Editing a nanobody against signal recognition particle protein SRP19

Our target is the signal recognition particle 19 kDa protein from a Candidatus Bathyarchaeota archaeon.

The target sequence: MGLKRPNRQIIWPSNIDSTKTRLQGRKIPLPRAIRQPSLKEVVEAARALELDPQPTEKAAKPGTTWDKTGYIEIKKTGSKIQTLKGIAGEVAKIRQRQIPPPPIQAKKR

The starting nanobody, numbered sequentially along the chain: EVQLVESGGGVVQPGGSLRLSCVASRILDDDATFAWYRQTPGNQRDWLATIIGIRGRNYADSVKGRFTVSRDNAKNTVYLQMNSLRPEDTALYYCRDHHYDYWGQGTLVTVSS

A model of the two together, with the target as the first chain:
């Protein structure tokens, strides 16, 4: 009875990157993809979804050895594509937090 | 805008089952992501399960095998099926819409002998 990680899967930032073609590794439709997602953003997104991410920095996908983005290992959920869409959605929310919110209307006294 | 209403809580004996419902005021598309949490007094909310789209499922170790999350888009509803309930499952149960970060008001589950 092994405790190796048979219920884990590898996610590359290129899997959700709108600047990549499907041949370059994108696995979700362009409207759902994120422009140039960082490994840090992918980790934070996967953590928000409780996917237990384990990152490996500066790794490159086979076939694109010059593009050392790193990757994460996460829990499987039964659908890699839907998990990638979820991660992309969380990255979008992370980026929204970096935009200052509209001014809060002052209370009157 | 988006409102979430949990229901289905109640009092049940140990070993029993309940199904919680979370009805959303928005149309649920195939990519919707929802999660269930629970909270006991004086503690933070504990994550239980996430449904990612139609087929993505992820469970906390404490409930894996006993709880099942599912959805019915026609009814704008997410479900939590809870089996083999234990007294320590007594809590206020919440659903959360991950896309909009909304929470419901909660539904109380009491498991007592």

All structures and binding effects here are computer predictions, not measurements.

We begin with H98R, in the nanobody's CDR3 loop, and computed binding goes up. His98 rests against the target's Leu49 and hydrogen-bonds to its Glu90. Arginine gives up the Leu49 contact but forms a salt bridge with Glu90, keeping a backbone hydrogen bond to the target's Lys93. Its charge now sits near that lysine, while the binder's Arg96 no longer does. The new charge pair probably explains the gain, and this design becomes the current lead.

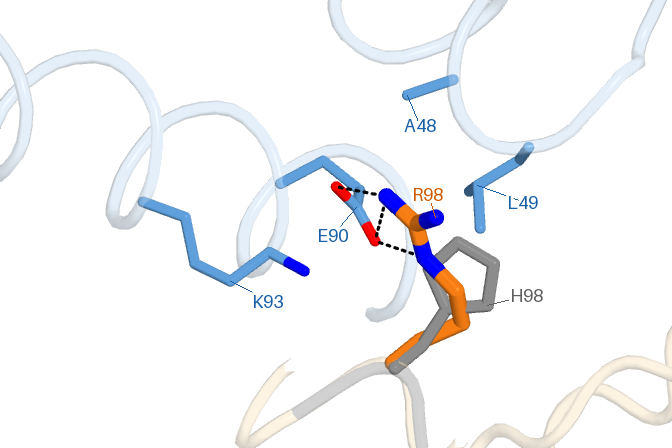
H98R beside the target's Ala48, Leu49, Glu90 and Lys93, with the old side chain gray, the new one orange and target residues blue. Here and below, any dashes link polar atoms that lie close in one sampled model; some don't hold up in repeat predictions, and the text doesn't count them.

Trial 2 combines R55S in CDR2 with D101W in CDR3, for a large predicted loss. Asp101 forms salt bridges with the target's Lys93 and Arg97, whereas tryptophan only leans against them. Ser55 still hydrogen-bonds to the target's Gln82, but the binder's Ile52 and Gly56 lose hold of that residue. Either edit could be responsible, and we keep neither.

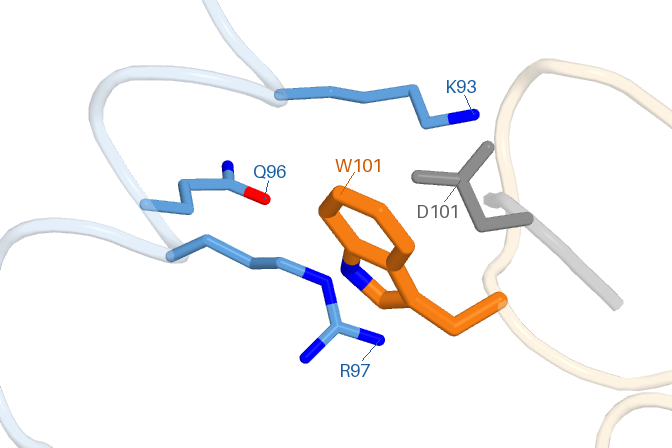
D101W near the target's Lys93, Gln96 and Arg97, with the old binder overlaid on the new pose.

Trial 3, I54T in CDR2, leaves computed binding about the same. Both residues reach the target's Gln82 through their backbone. Threonine adds a hydrogen bond to it, while the binder's Ile52 loses contact there, so the changes may cancel. Ile54 stays.

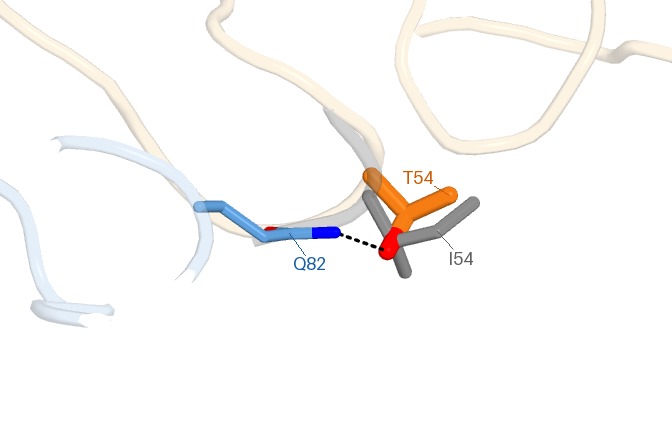
I54T beside the target's Gln82, with the old binder overlaid on the new pose.

Next comes R55T, which is predicted to diminish binding sharply. Threonine keeps arginine's backbone hydrogen bond to the target's Gln82, but the neighbours suffer: the binder's Ile52 and Gly56 let go of Gln82, and its Asn58 shifts its packing from the target's Lys75 to Thr77. Threonine branches right next to the backbone, which may unsettle this loop. We keep Arg55.

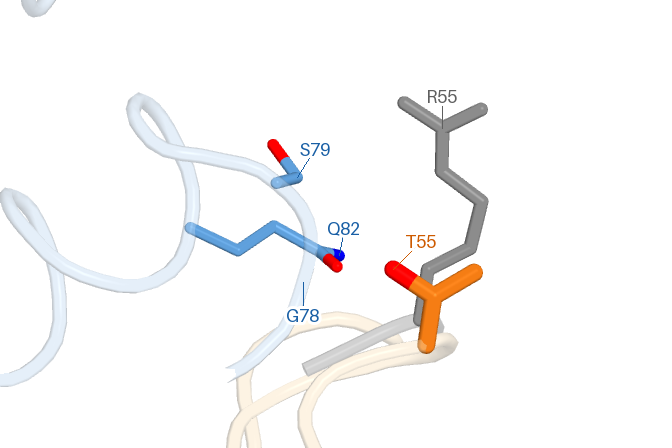
R55T with the target's Gly78, Ser79 and Gln82.

Trial 5 takes us to CDR1 with D31G, and computed binding goes down. Asp31 lies against the target's Arg32 and forms salt bridges with it and Lys85; glycine only grazes Arg32. The binder's Asp30 takes over those salt bridges, so the cost may come from lost side-chain packing or a floppier loop. The edit is dropped.

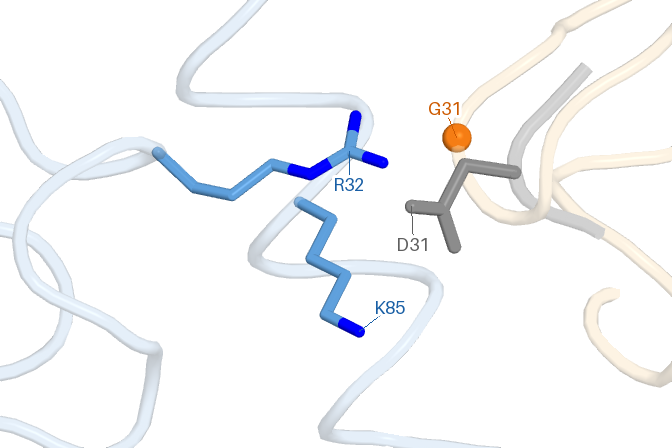
D31G with the target's Arg32 and Lys85.

With I52V, in CDR2, we get a large predicted loss. Ile52 sits against the target's Gln82, and with valine the complex can no longer be modelled reliably. Valine is just one carbon smaller, so perhaps a snug hydrophobic fit matters here, but we have no trustworthy contacts to check. Ile52 remains.

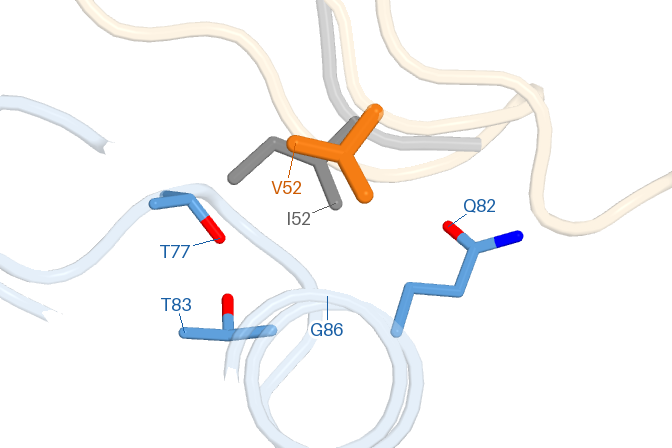
I52V overlaid on the earlier design's pose, near the target's Thr77, Gln82, Thr83 and Gly86.

Trial 7 is G56A, and it is predicted to boost binding. Alanine keeps glycine's backbone hydrogen bond to the target's Gln82, while the binder's Ile52 moves from Gln82 to the target's Thr83. The contacts say little about why this helps, though a methyl group could steady the loop in a suitable shape. The current lead now carries H98R and G56A.

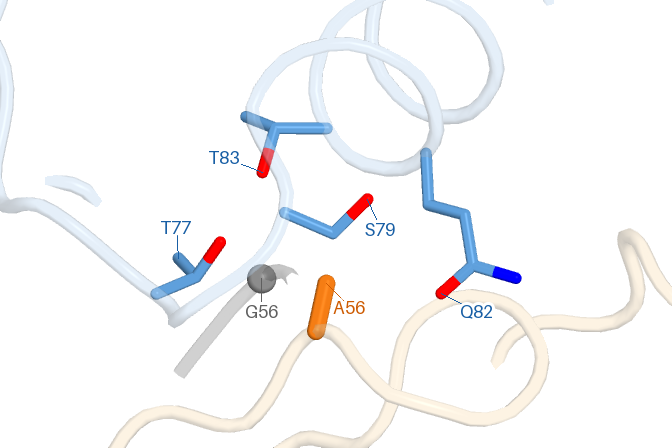
G56A among the target's Thr77, Ser79, Gln82 and Thr83.

In trial 8, R98L sends computed binding far down. Leucine nestles against the target's Leu49 and keeps the backbone bond to Lys93, but it cannot pair with Glu90 as arginine does. The binder's Asp31 also loses its salt bridge to the target's Lys85, and Asp101 its bridge to Lys93. New contacts around the target's Leu49 to Leu51 apparently cannot compensate, so we keep arginine.

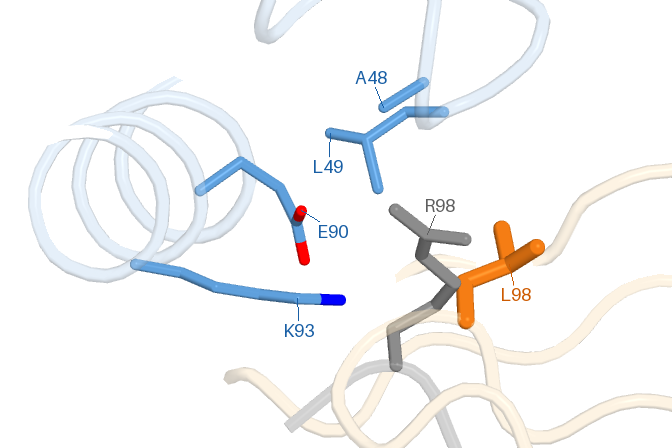
R98L with the target's Ala48, Leu49, Glu90 and Lys93.

Trial 9 is R55S alone, and predicted binding is essentially unchanged. Serine preserves the backbone bond to the target's Gln82 and adds another hydrogen bond to it, so arginine's charge seems dispensable. This casts suspicion on D101W in trial 2, although that design lacked Ala56 and the comparison is imperfect. The current lead stands.

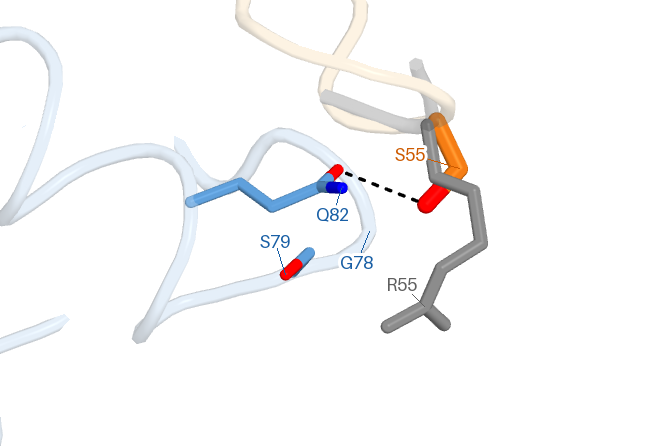
R55S with the target's Gly78, Ser79 and Gln82.

The Y59W variant, in CDR2, is expected to be a weaker binder. Tyrosine and tryptophan make the same backbone hydrogen bond to the target's Lys75, and the contacts do not explain the difference. We retain Tyr59.

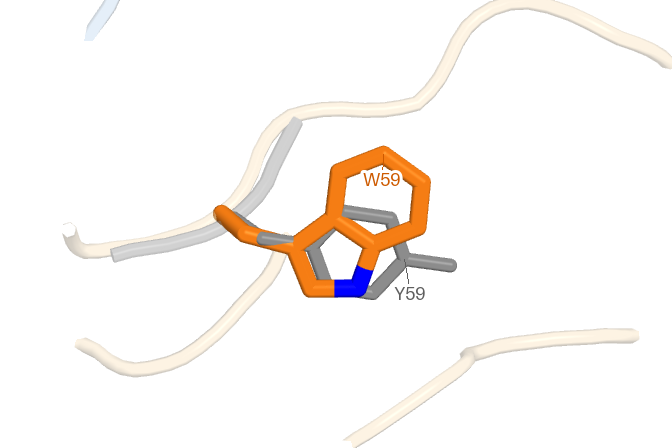
Y59W, with no target residue near enough to be drawn.

Trial 11 pairs D31Y in CDR1 with H99N in CDR3, and computed binding goes up. Tyr31 gives up aspartate's salt bridges and lies against the target's Arg32 and Lys85, whose long side chains suit an aromatic ring. The binder's Asp29 now pairs with Arg32, and Asp30 with Lys85. Position 99 only brushes the target's Lys93, before and after. CDR1 shows the clearer change, but neither edit is tested alone, so we cannot divide the credit. Both join the current lead.

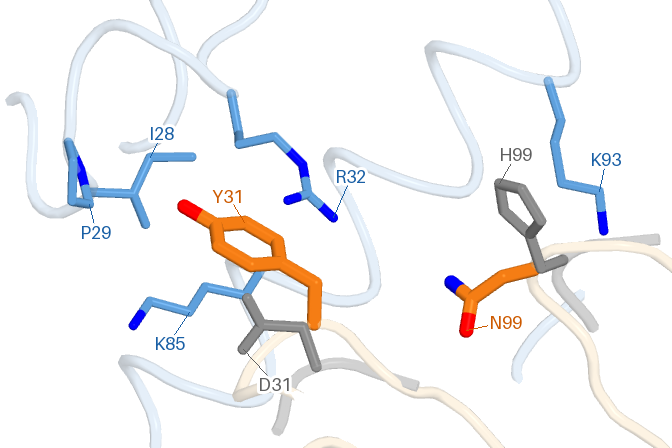
D31Y and H99N with the target's Ile28, Pro29, Arg32, Lys85 and Lys93.

Trial 12, R98I, is predicted to diminish binding greatly. In the current lead, Arg98 touches the target's Ala48 as well as pairing with Glu90. Isoleucine yields no dependable bound structure. Like leucine, it offers the glutamate no polar partner, which is a plausible cause. We discard it.

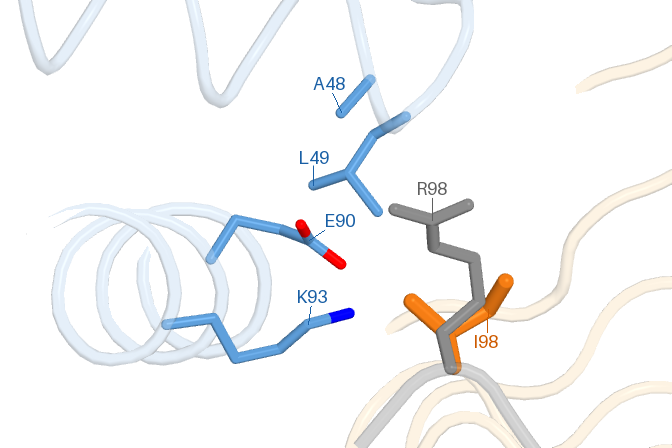
R98I overlaid on the earlier design's pose, near the target's Ala48, Leu49, Glu90 and Lys93.

Now we make G53E and R57K together in CDR2, and the result is a large predicted loss. Beforehand, Gly53 just skims the target's Gln82, and Arg57 bonds backbone to backbone with its Thr77. Afterwards, the binder's placement is too uncertain to read. Glutamate may not fit where glycine does, but we cannot separate the edits, and both are set aside.

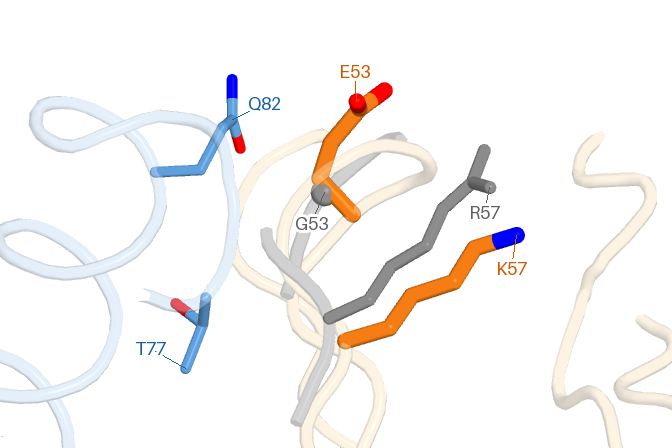
G53E and R57K with the target's Thr77 and Gln82.

With D29Y in CDR1, computed binding goes down. Asp29 forms a salt bridge with the target's Arg32, whereas tyrosine finds no lasting contact, and the binder's Asp30 stops packing against the target's Lys85. With position 31 now uncharged, Arg32 may depend on this aspartate as its partner. Asp29 stays.

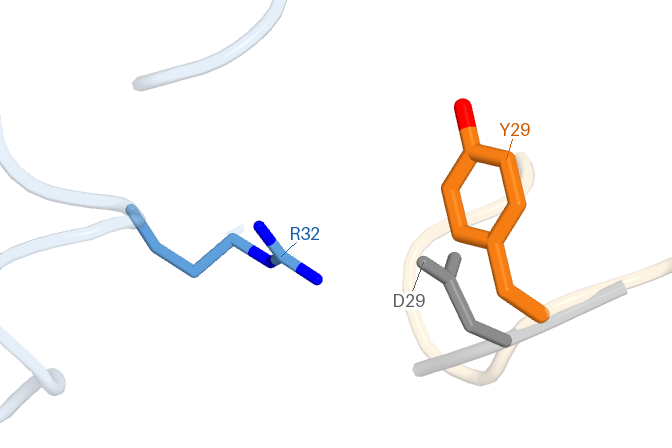
D29Y beside the target's Arg32.

Next door, D30T makes little difference to predicted binding. Asp30 lies along the target's Lys85 and forms a salt bridge with it; threonine offers a hydrogen bond instead. A neutral polar partner appears sufficient here, but without a gain the current lead is unchanged.

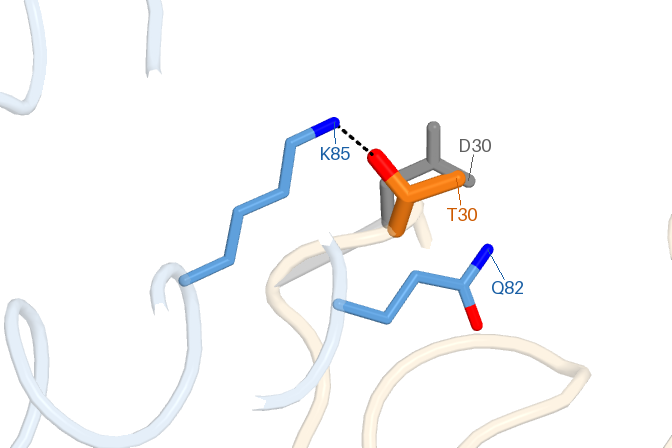
D30T with the target's Gln82 and Lys85.

Trial 16 is R98Y, expected to be a much weaker binder. Tyrosine hydrogen-bonds to the backbone of the target's Ala48, rests against Leu49 and keeps the backbone bond to Lys93, but the salt bridge to Glu90 is gone. Histidine and arginine both engage that glutamate, and leucine and tyrosine do not, which suggests it matters more than hydrophobic contact. Arg98 is retained.

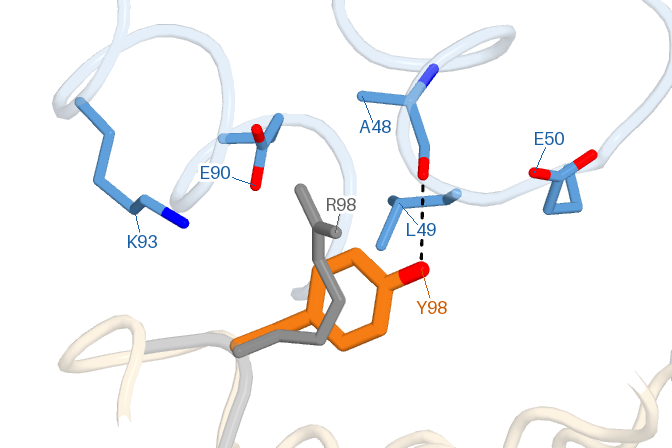
R98Y with the target's Ala48, Leu49, Glu50, Glu90 and Lys93.

T33R, in CDR1, brings a steep drop in computed binding. Thr33 makes only light contact with the target's Leu49 and Gly86, and with arginine no credible complex emerges. A light contact need not mean spare room, and the long, charged side chain may simply not fit. We keep threonine.

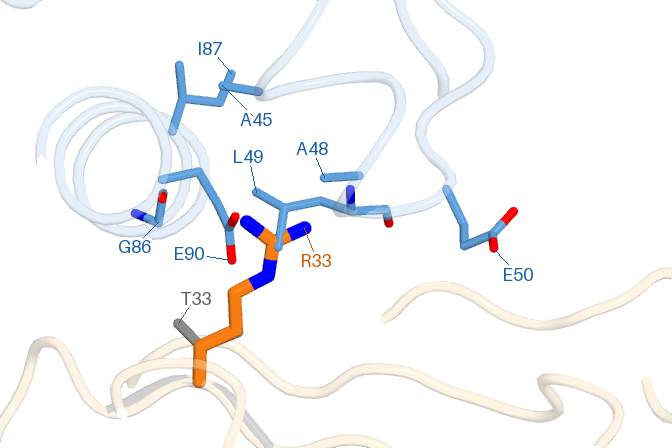
T33R overlaid on the earlier design's pose, near target residues including Leu49, Gly86 and Glu90.

In trial 18, N58T in CDR2 is predicted to diminish binding. Asn58 hydrogen-bonds to the backbone of the target's Glu50 and to Lys75, against which it also packs. Threonine makes only glancing contacts in that area, probably because its shorter side chain cannot span the two partners as the amide does. The edit is not kept.

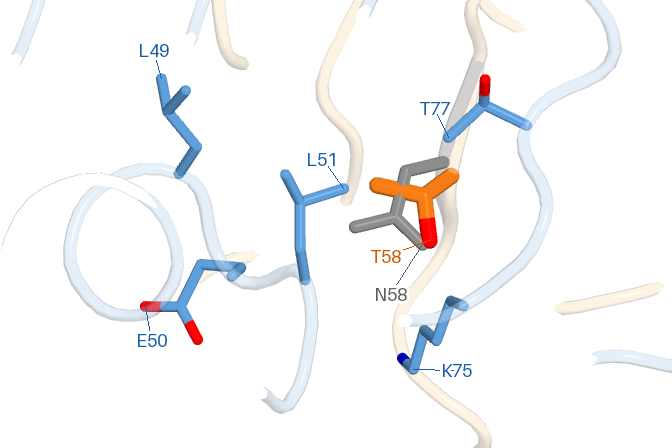
N58T among the target's Leu49, Glu50, Leu51, Lys75 and Thr77.

Trial 19, R55H, leaves computed binding roughly level. Histidine, like arginine, lies against the target's Gln82 and bonds to it through the backbone. That fits a position tolerant of size and charge, though perhaps not of threonine's branching. The current lead holds.

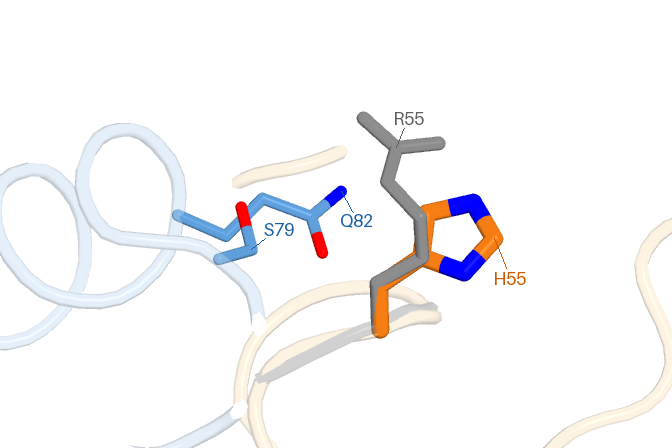
R55H with the target's Ser79 and Gln82.

The best design overall is therefore the one from trial 11. It carries D31Y, G56A, H98R and H99N, and shows a large predicted gain over the start, with a confidently modelled interface.

Its sequence is: EVQLVESGGGVVQPGGSLRLSCVASRILDDYATFAWYRQTPGNQRDWLATIIGIRARNYADSVKGRFTVSRDNAKNTVYLQMNSLRPEDTALYYCRDRNYDYWGQGTLVTVSS

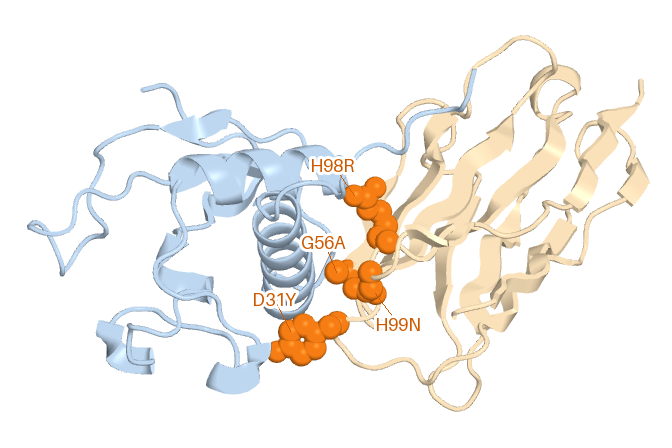
The final complex, with the target pale blue, the binder pale orange and the side chains that differ from the start as orange spheres.

So what does this target want from a binder? In CDR3, the predictions favor arginine at position 98, paired with the target's Glu90, over histidine and far over leucine, isoleucine or tyrosine. They also support keeping Asp101 opposite the target's Lys93, though its replacement is only tested alongside another edit.

In CDR2, they favor preserving the shape of the loop, whose backbone bonds to the target's Gln82, Thr77 and Lys75. That means isoleucine rather than valine at 52, alanine rather than glycine at 56, asparagine's amide at 58 and tyrosine rather than tryptophan at 59. Position 54 tolerates threonine, while 55 accepts arginine, serine or histidine. Threonine at 55 and the combination of G53E with R57K are best avoided.

In CDR1, facing the target's positive Arg32 and Lys85, the predictions favor an acid at 29, a polar residue at 30 and a side chain that can pack at 31, where tyrosine succeeds in company with Asn99. They count against glycine at 31 and, strongly, against trading the small Thr33 for arginine.